Designing a minibinder against Rhodococcus chorismate mutase

The site on this target, chorismate mutase from Rhodococcus, poses a mixed chemical problem. A loop rich in nonpolar side chains runs alongside helices that carry both greasy and polar groups, including a positively charged lysine. A binder has to cover the nonpolar surface without stranding the polar groups away from water. All the structures and binding outcomes here are computed predictions, and none has been measured.

Target sequence: MDDFQPSTRPTQEHAAESDDARIDDLEQFRRELDAIDASLLETVRERLLLCQQIGEWKRVSNVPMMQPGRVHLVQERARQFALRHDLSPEFFESLYKLLISETCRLEDLVIDGQATEEETVRESVGPRSGSSS

Starting binder, a 65-residue helical design: MTARERRIADLREDLDQTQRLYAELVRKSRDPAVSPQDRRYYKMMAKHAVVYIAWLKRELKKALQ

Backbone model:
Amino acid sequence: MDDFQPSTRPTQEHAAESDDARIDDLEQFRRELDAIDASLLETVRERLLLCQQIGEWKRVSNVPMMQPGRVHLVQERARQFALRHDLSPEFFESLYKLLISETCRLEDLVIDGQATEEETVRESVGPRSGSSS
Amino acid sequence: MTARERRIADLREDLDQTQRLYAELVRKSRDPAVSPQDRRYYKMMAKHAVVYIAWLKRELKKALQ
Repeated sequence: MDDFQPSTRPTQEHAAESDDARIDDLEQFRRELDAIDASLLETVRERLLLCQQIGEWKRVSNVPMMQPGRVHLVQERARQFALRHDLSPEFFESLYKLLISETCRLEDLVIDGQATEEETVRESVGPRSGSSS
Repeated sequence: MTARERRIADLREDLDQTQRLYAELVRKSRDPAVSPQDRRYYKMMAKHAVVYIAWLKRELKKALQ
């Protein structure tokens, strides 16, 4: 029987032990990745919340929500970070386009929320006074 | 250089940079070689650039008075 099987065939007991060790290693990698993903999600949440705070400050200060020169700088920094670490500059640029797009969406919601609040206080305040801008 | 003069210089530099970025954002938003997702992003950014240019022009007018 064994003399016609491939000579590299492992024993079933040895292969089972090797499979258990490989599965444990994979589960350890998955736990490590889960921890990294949790930290990533929290960091992105914190970034979005800070951008919302900055957006509120800009709104009350009559500063536009977006400064294109600053956005360009932040995206270039992301490209350079990727280059320094032998990672894809295109991936990091795309990542920051997503982050900036979500920041813009959330800043628009703040404006809509202020319009809703002003509508709730309506009649006593009248139309928005920003018509001169 | 006075603070007023520095403010004016900064506003002019920012306006020039933003106008150049606007032209590039419009060009990229219309480029069929650019992915549809990226074209939408560039269009959004171009709209924000228009708002910022208008604000910079108003600030510059105020600083020159």

Each step makes a mutation in the binder and compares the result with the template, meaning the best design so far.

Q: The binder's Y52, on helix 2, rests against the target's P64, Q67 and P68. Is Y52→S likely to hurt the interaction?

A: Yes, it likely does. The model can no longer place the binder reliably. Serine is probably too small to cover the proline surfaces that an aromatic ring spans. The starting design remains the template.

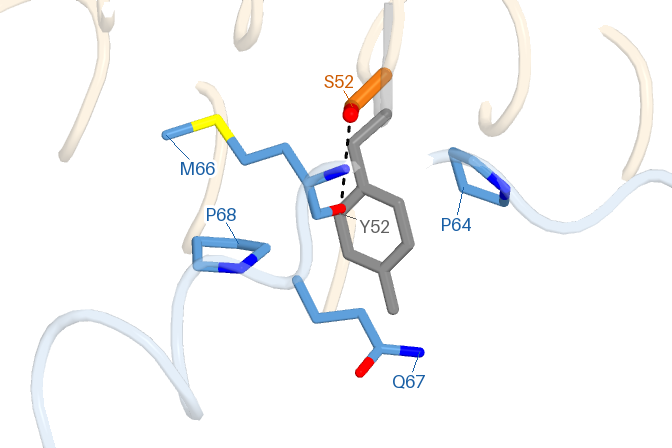
Y52→S beside target P64, M66, Q67 and P68, with the old side chain gray, the new one orange and target residues blue. Each close-up shows one of several predicted models, with close polar atoms joined by dashes; only those that persist from model to model count as bonds in the text.

Q: The binder's A54, on helix 2, has no lasting contact with the target. Does A54→T make a stronger predicted partner than the template?

A: No, an equivalent one. Threonine makes no lasting contact either, so its extra bulk seems to lie outside the interface. The mutation is not kept.

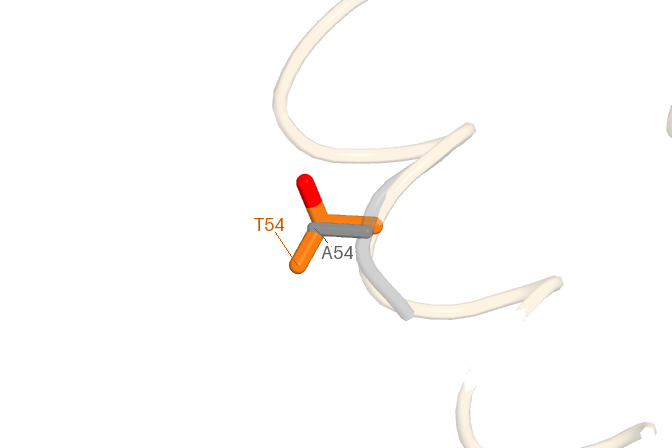
A54→T, with no target residue near enough to draw.

Q: Returning to the binder's Y52 and its contacts with target P64, Q67 and P68, what happens to predicted binding with Y52→K?

A: It gets much weaker, and no dependable pose emerges. Lysine has length, but it is flexible and charged. Together with the serine result, this suggests that the patch favors a broad, flat ring. Tyrosine stays.

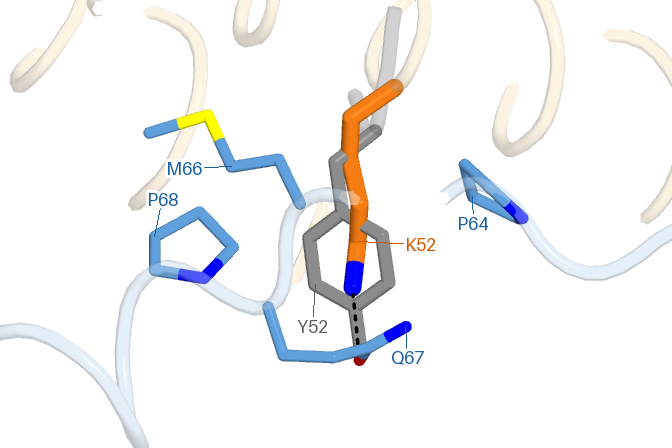
Y52→K beside target P64, M66, Q67 and P68.

Q: The binder's W55, on helix 2, lies against target V63 and P64 and hydrogen bonds to the backbone of N62. Does W55→K compromise predicted binding?

A: Yes, severely, and the binder's placement becomes uncertain. Tryptophan combines a large nonpolar face with a hydrogen bond donor held in a fixed position. Lysine can donate too, but probably cannot replace that face. The template is unchanged.

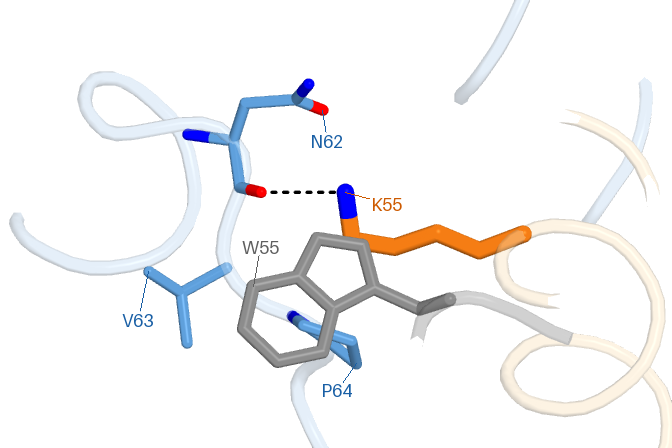
W55→K beside target N62, V63 and P64.

Q: The binder's A49, on helix 2, just grazes target P68. Does A49→S leave predicted binding better or worse?

A: Neither; it looks about equal. Serine grazes P68 in the same way, so there appears to be room for a small hydroxyl, though no reward for it. Alanine stays.

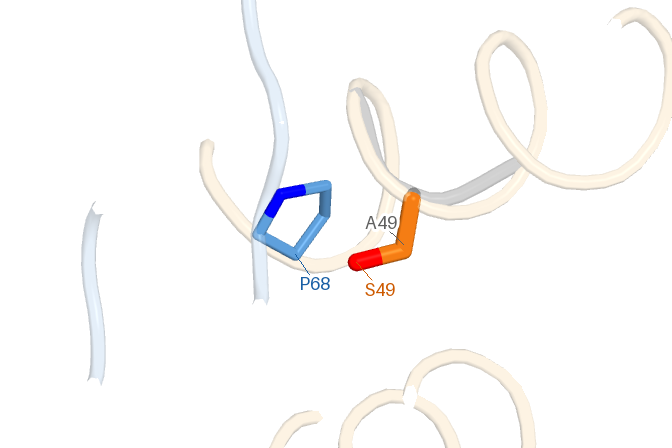
A49→S beside target P68.

Q: The binder's D38, on helix 2, sits against target K97 and forms a salt bridge with it. Does D38→G give better predicted affinity than the template has?

A: No, poorer affinity. Glycine makes no lasting target contact. Losing the charge pair is the likely cost, although glycine can also loosen a helix. Aspartate is retained.

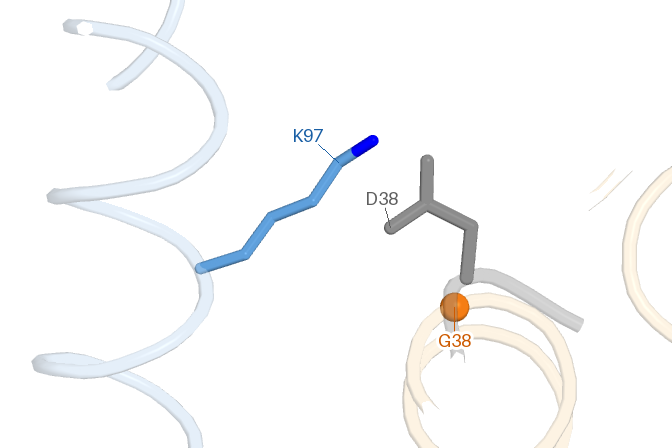
D38→G beside target K97.

Q: Back at the binder's A49, which lightly brushes target P68, is A49→K likely to hurt the interaction?

A: Yes, the predicted damage is large, and the model finds no convincing arrangement for the complex. A space that accepts alanine or serine probably cannot hold a long, charged chain. The template stands.

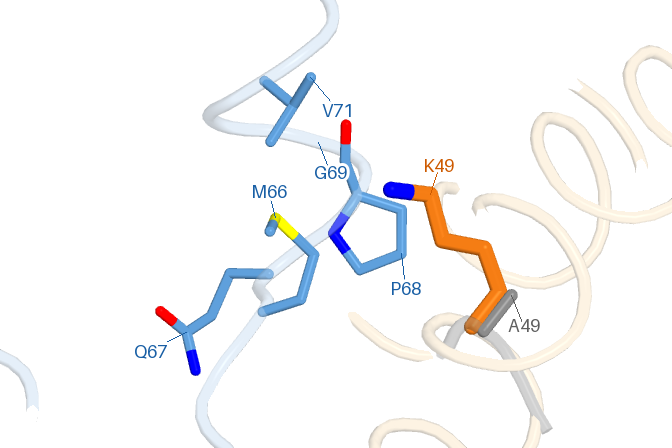
A49→K laid onto the earlier design's pose, near target M66, Q67, P68, G69 and V71.

Q: The binder's Y42, on helix 2, leans on target K97 and hydrogen bonds to it. Does Y42→R make a stronger predicted partner?

A: No, a weaker one. The pose shifts, and arginine's positive charge sits near that of K97. A favorable hydrogen bond has apparently been traded for repulsion, so tyrosine stays.

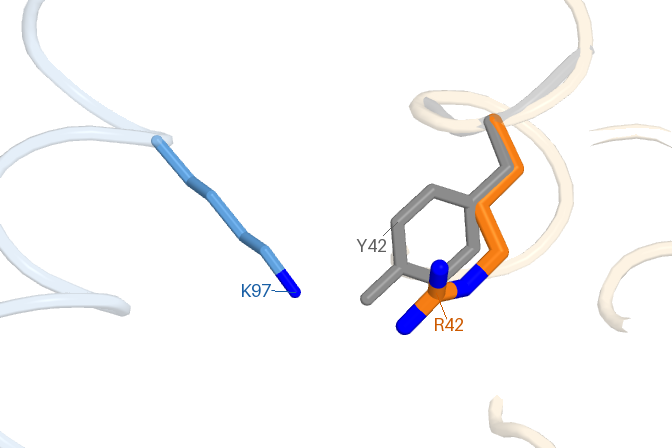
Y42→R beside target K97, with the old binder laid onto the new pose.

Q: The binder's Y41, on helix 2, contacts target K97 and I100. What happens to predicted binding with Y41→W?

A: It improves. The binder shifts, and tryptophan keeps K97 and I100 while also reaching V71 and Q75. It hydrogen bonds to S101 and to the backbone of K97. The larger ring system seems to fill the space between the target's helices while satisfying polar groups there. The W41 design becomes the template.

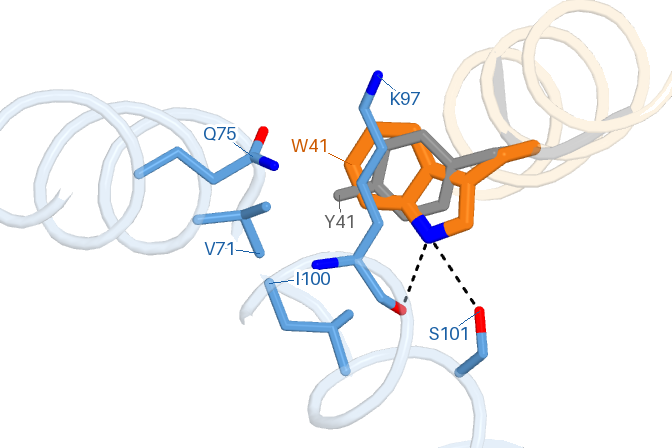
Y41→W among target V71, Q75, K97, I100 and S101, with the old binder laid onto the new pose.

Q: The binder's A3, near the start of helix 1, has no persistent target contact. Does A3→E compromise predicted binding?

A: No, it is essentially intact. Glutamate also stays clear of the target. The pose moves, and the contacts of binder W41 with target Q75 and binder A49 with target P68 drop out, at no evident cost. The mutation is not carried forward.

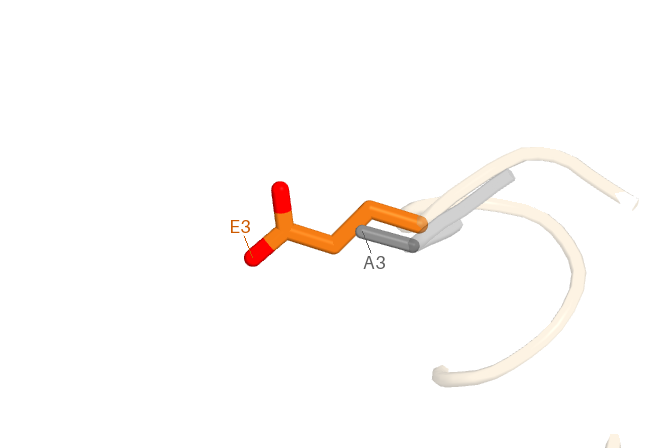
A3→E, with no target residue close enough to show.

Q: The binder's W41 contacts target V71, Q75, K97 and I100, and hydrogen bonds to S101 and the K97 backbone. Does W41→N leave predicted binding better or worse?

A: Much worse, with no trustworthy pose. Asparagine can form hydrogen bonds, but it probably lacks the reach and nonpolar surface that tyrosine and tryptophan bring. W41 stays.

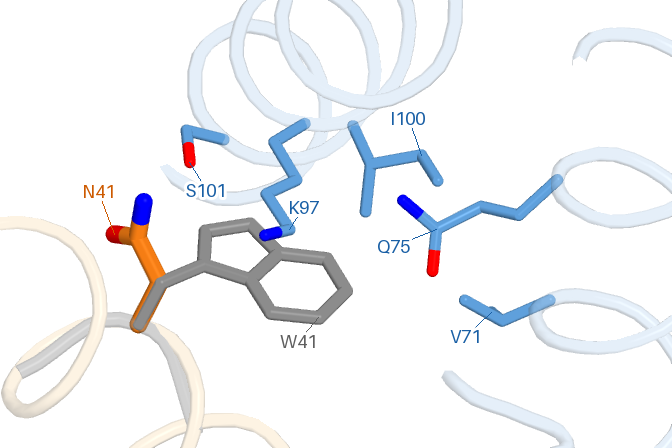
W41→N laid onto the earlier design's pose, among target V71, Q75, K97, I100 and S101.

Q: The binder's H48, on helix 2, lies against target M66. Does H48→V give better predicted affinity?

A: No, far poorer affinity. Valine touches M66 and P68, and binder M45 also meets P68, but the pose shifts. Binder W41 loses its hydrogen bonds, and D38 no longer nestles against target K97. The short, branched side chain may reseat the helix, gaining local contacts at the expense of more valuable ones. Histidine is kept.

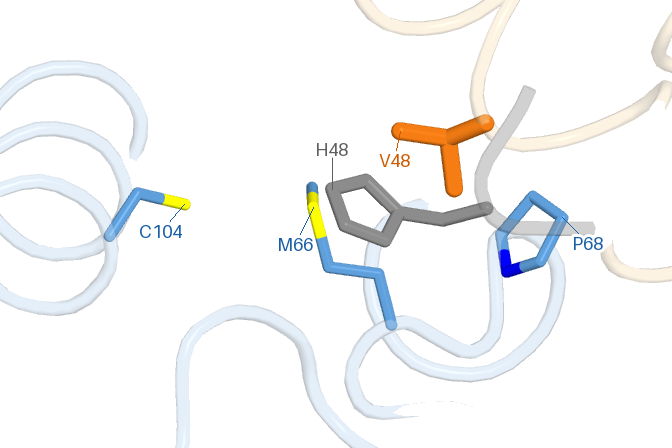
H48→V near target M66, P68 and C104.

Q: The binder's V50, on helix 2, does not consistently touch the target. Is V50→D likely to hurt the interaction?

A: Yes, it likely does. The pose shifts, yet aspartate makes no consistent contact either, so the contacts do not explain the loss. One possibility is that aspartate unsettles the binder's own helices. The template keeps valine.

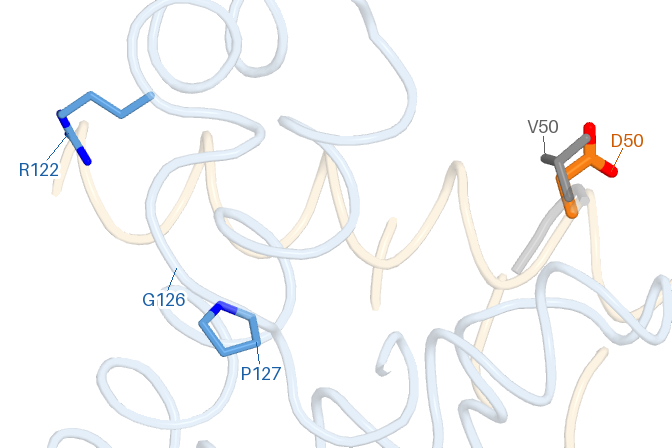
V50→D with target R122, G126 and P127.

Q: The binder's L25, on helix 1, has no regular contact with the target. Does L25→Y make a stronger predicted partner?

A: Yes, a far stronger one. Tyrosine itself only skims target P68, but the pose shifts. Binder M45 gains contact with P68, and binder V51 with target P64. Binder A49 eases away from P68, and Y42 stops leaning on target K97 while keeping its hydrogen bond. The benefit is probably indirect, with the larger ring seating helix 2 better against the target. The design with Y25 and W41 becomes the template.

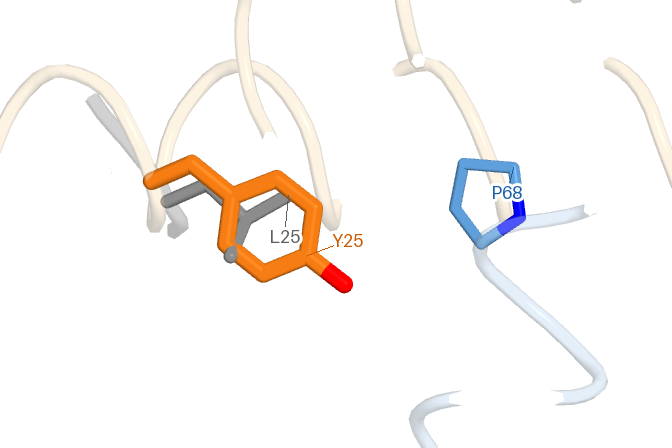
L25→Y beside target P68.

Q: The binder's M45, on helix 2, now contacts target M66, P68 and V71. What happens to predicted binding with M45→L?

A: It gets weaker. Leucine reaches only M66. Binder M44 picks up M66 too, but W41 loses target V71, Q75 and its hydrogen bond to the K97 backbone. Leucine is similarly greasy but shorter and branched, so shape seems to matter here. Methionine stays.

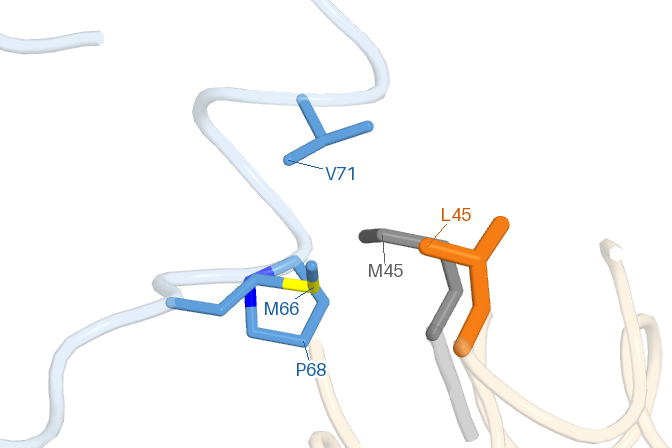
M45→L near target M66, P68 and V71.

Q: Staying with the binder's M45, set against target M66, P68 and V71, does M45→F compromise predicted binding?

A: Yes, it does. Phenylalanine keeps M66 and V71, gives up P68, and reaches I100 and C104. Meanwhile binder W41 loses I100 and binder M44 loses C104. The rigid ring appears to take over its neighbors' contacts, whereas flexible methionine fits among them. The template is unchanged.

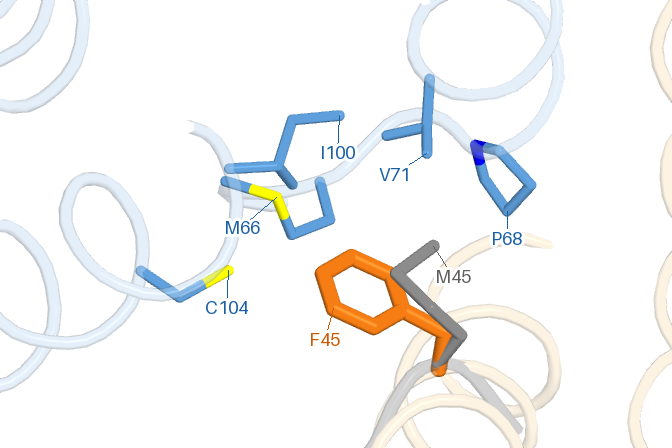
M45→F among target M66, P68, V71, I100 and C104.

Q: The binder's M44, on helix 2, touches target C104. Does M44→N leave predicted binding better or worse?

A: Neither; it looks about the same. Asparagine has no lasting target contact, and binder M45 slips off target P68. Neither lost contact appears essential in itself. With no clear gain, M44 is retained.

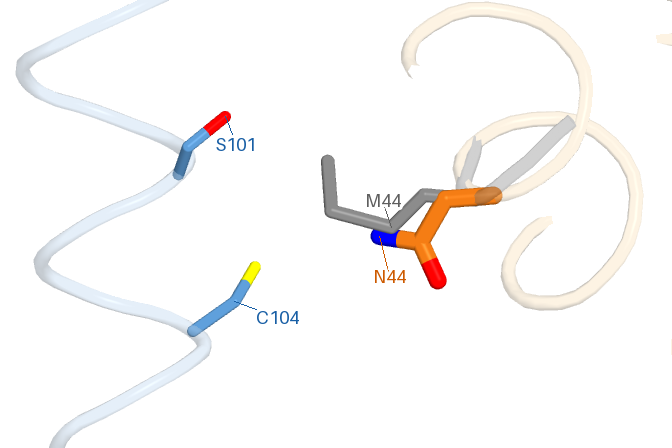
M44→N near target S101 and C104.

Q: The binder's A49 remains at the very edge of contact with target P68. Does A49→R give better predicted affinity?

A: No, far poorer affinity, and the model cannot settle on a pose. As with lysine, a long, positive side chain probably crowds the target around P68, though size and charge cannot be separated here. Alanine stays.

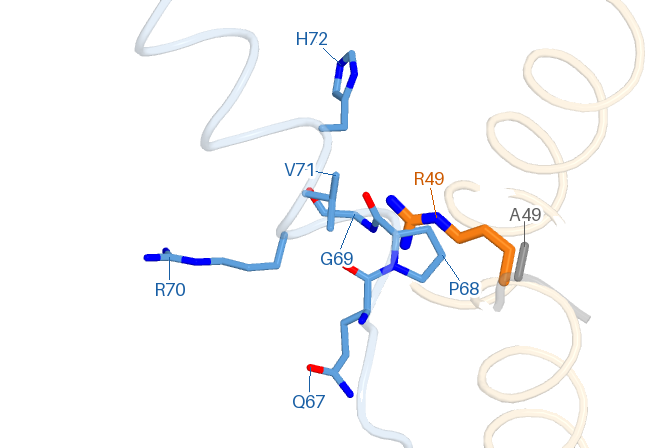
A49→R laid onto the earlier design's pose, near target Q67, P68, G69, R70, V71 and H72.

Q: The binder's W41 lies among target V71, Q75, K97 and I100, hydrogen bonded to S101 and the K97 backbone. Is W41→R likely to hurt the interaction?

A: Yes, and by a lot. The pose shifts, arginine contacts only K97, the hydrogen bonds disappear, and binder M45 loses target P68. Like asparagine, arginine seems a poor substitute for an aromatic face, and its charge may be unwelcome beside K97. Tryptophan stays.

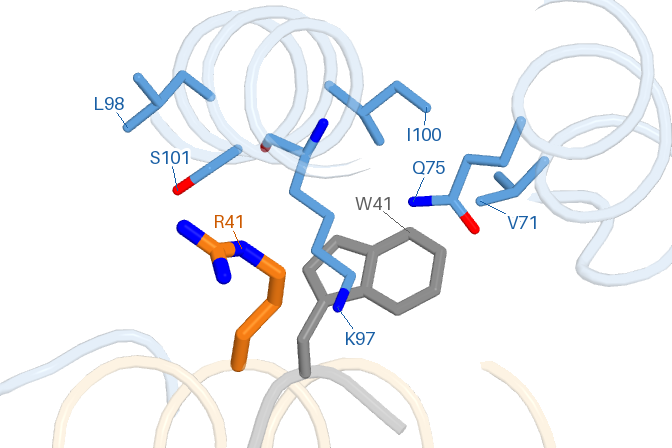
W41→R among target V71, Q75, K97, L98, I100 and S101.

The best design overall carries Y41→W and L25→Y. It is predicted to bind far better than the starting design, and its interface is modelled with confidence.

Final sequence: MTARERRIADLREDLDQTQRLYAEYVRKSRDPAVSPQDRRWYKMMAKHAVVYIAWLKRELKKALQ

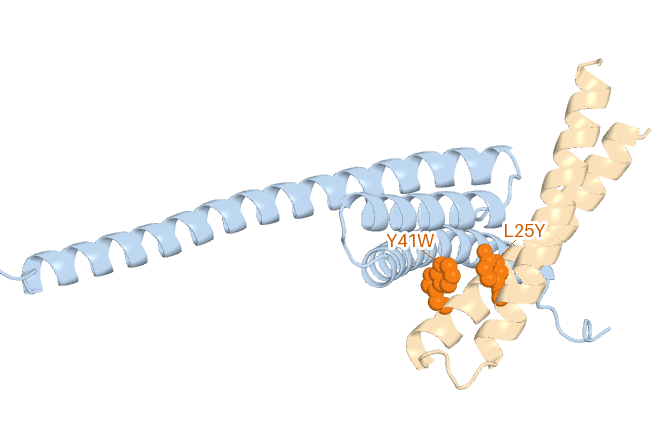
The final complex, with the target pale blue, the binder pale orange and the side chains that differ from the start shown as orange spheres.

For this target, the predictions favor a binder whose helix 2 carries the interface, with aromatic side chains at both ends of the contact. Tryptophan at binder position 41 bridges the target's helices and hydrogen bonds to S101 and the K97 backbone. Binder Y52 and W55 cover the target's stretch from N62 to P68. Between them, flexible M45 and the ring of H48 suit target M66, and position 49 does best small. Target K97 is well matched by an acid at binder position 38 and a neutral hydrogen bonding partner at 42. On helix 1, T18 and L21 meet target P68, with L21 also touching H72, and tyrosine at 25 is strongly favored despite little direct contact.

The predictions disfavor small polar or positively charged replacements for the aromatic anchors, long basic side chains at 49, and a positive charge facing target K97. They also count against leucine or phenylalanine at 45, valine at 48 and aspartate at 50. Positions 3, 44 and 54 tolerate the mutations tried. Throughout, a new contact is best judged by what it does to the rest of the modelled interface.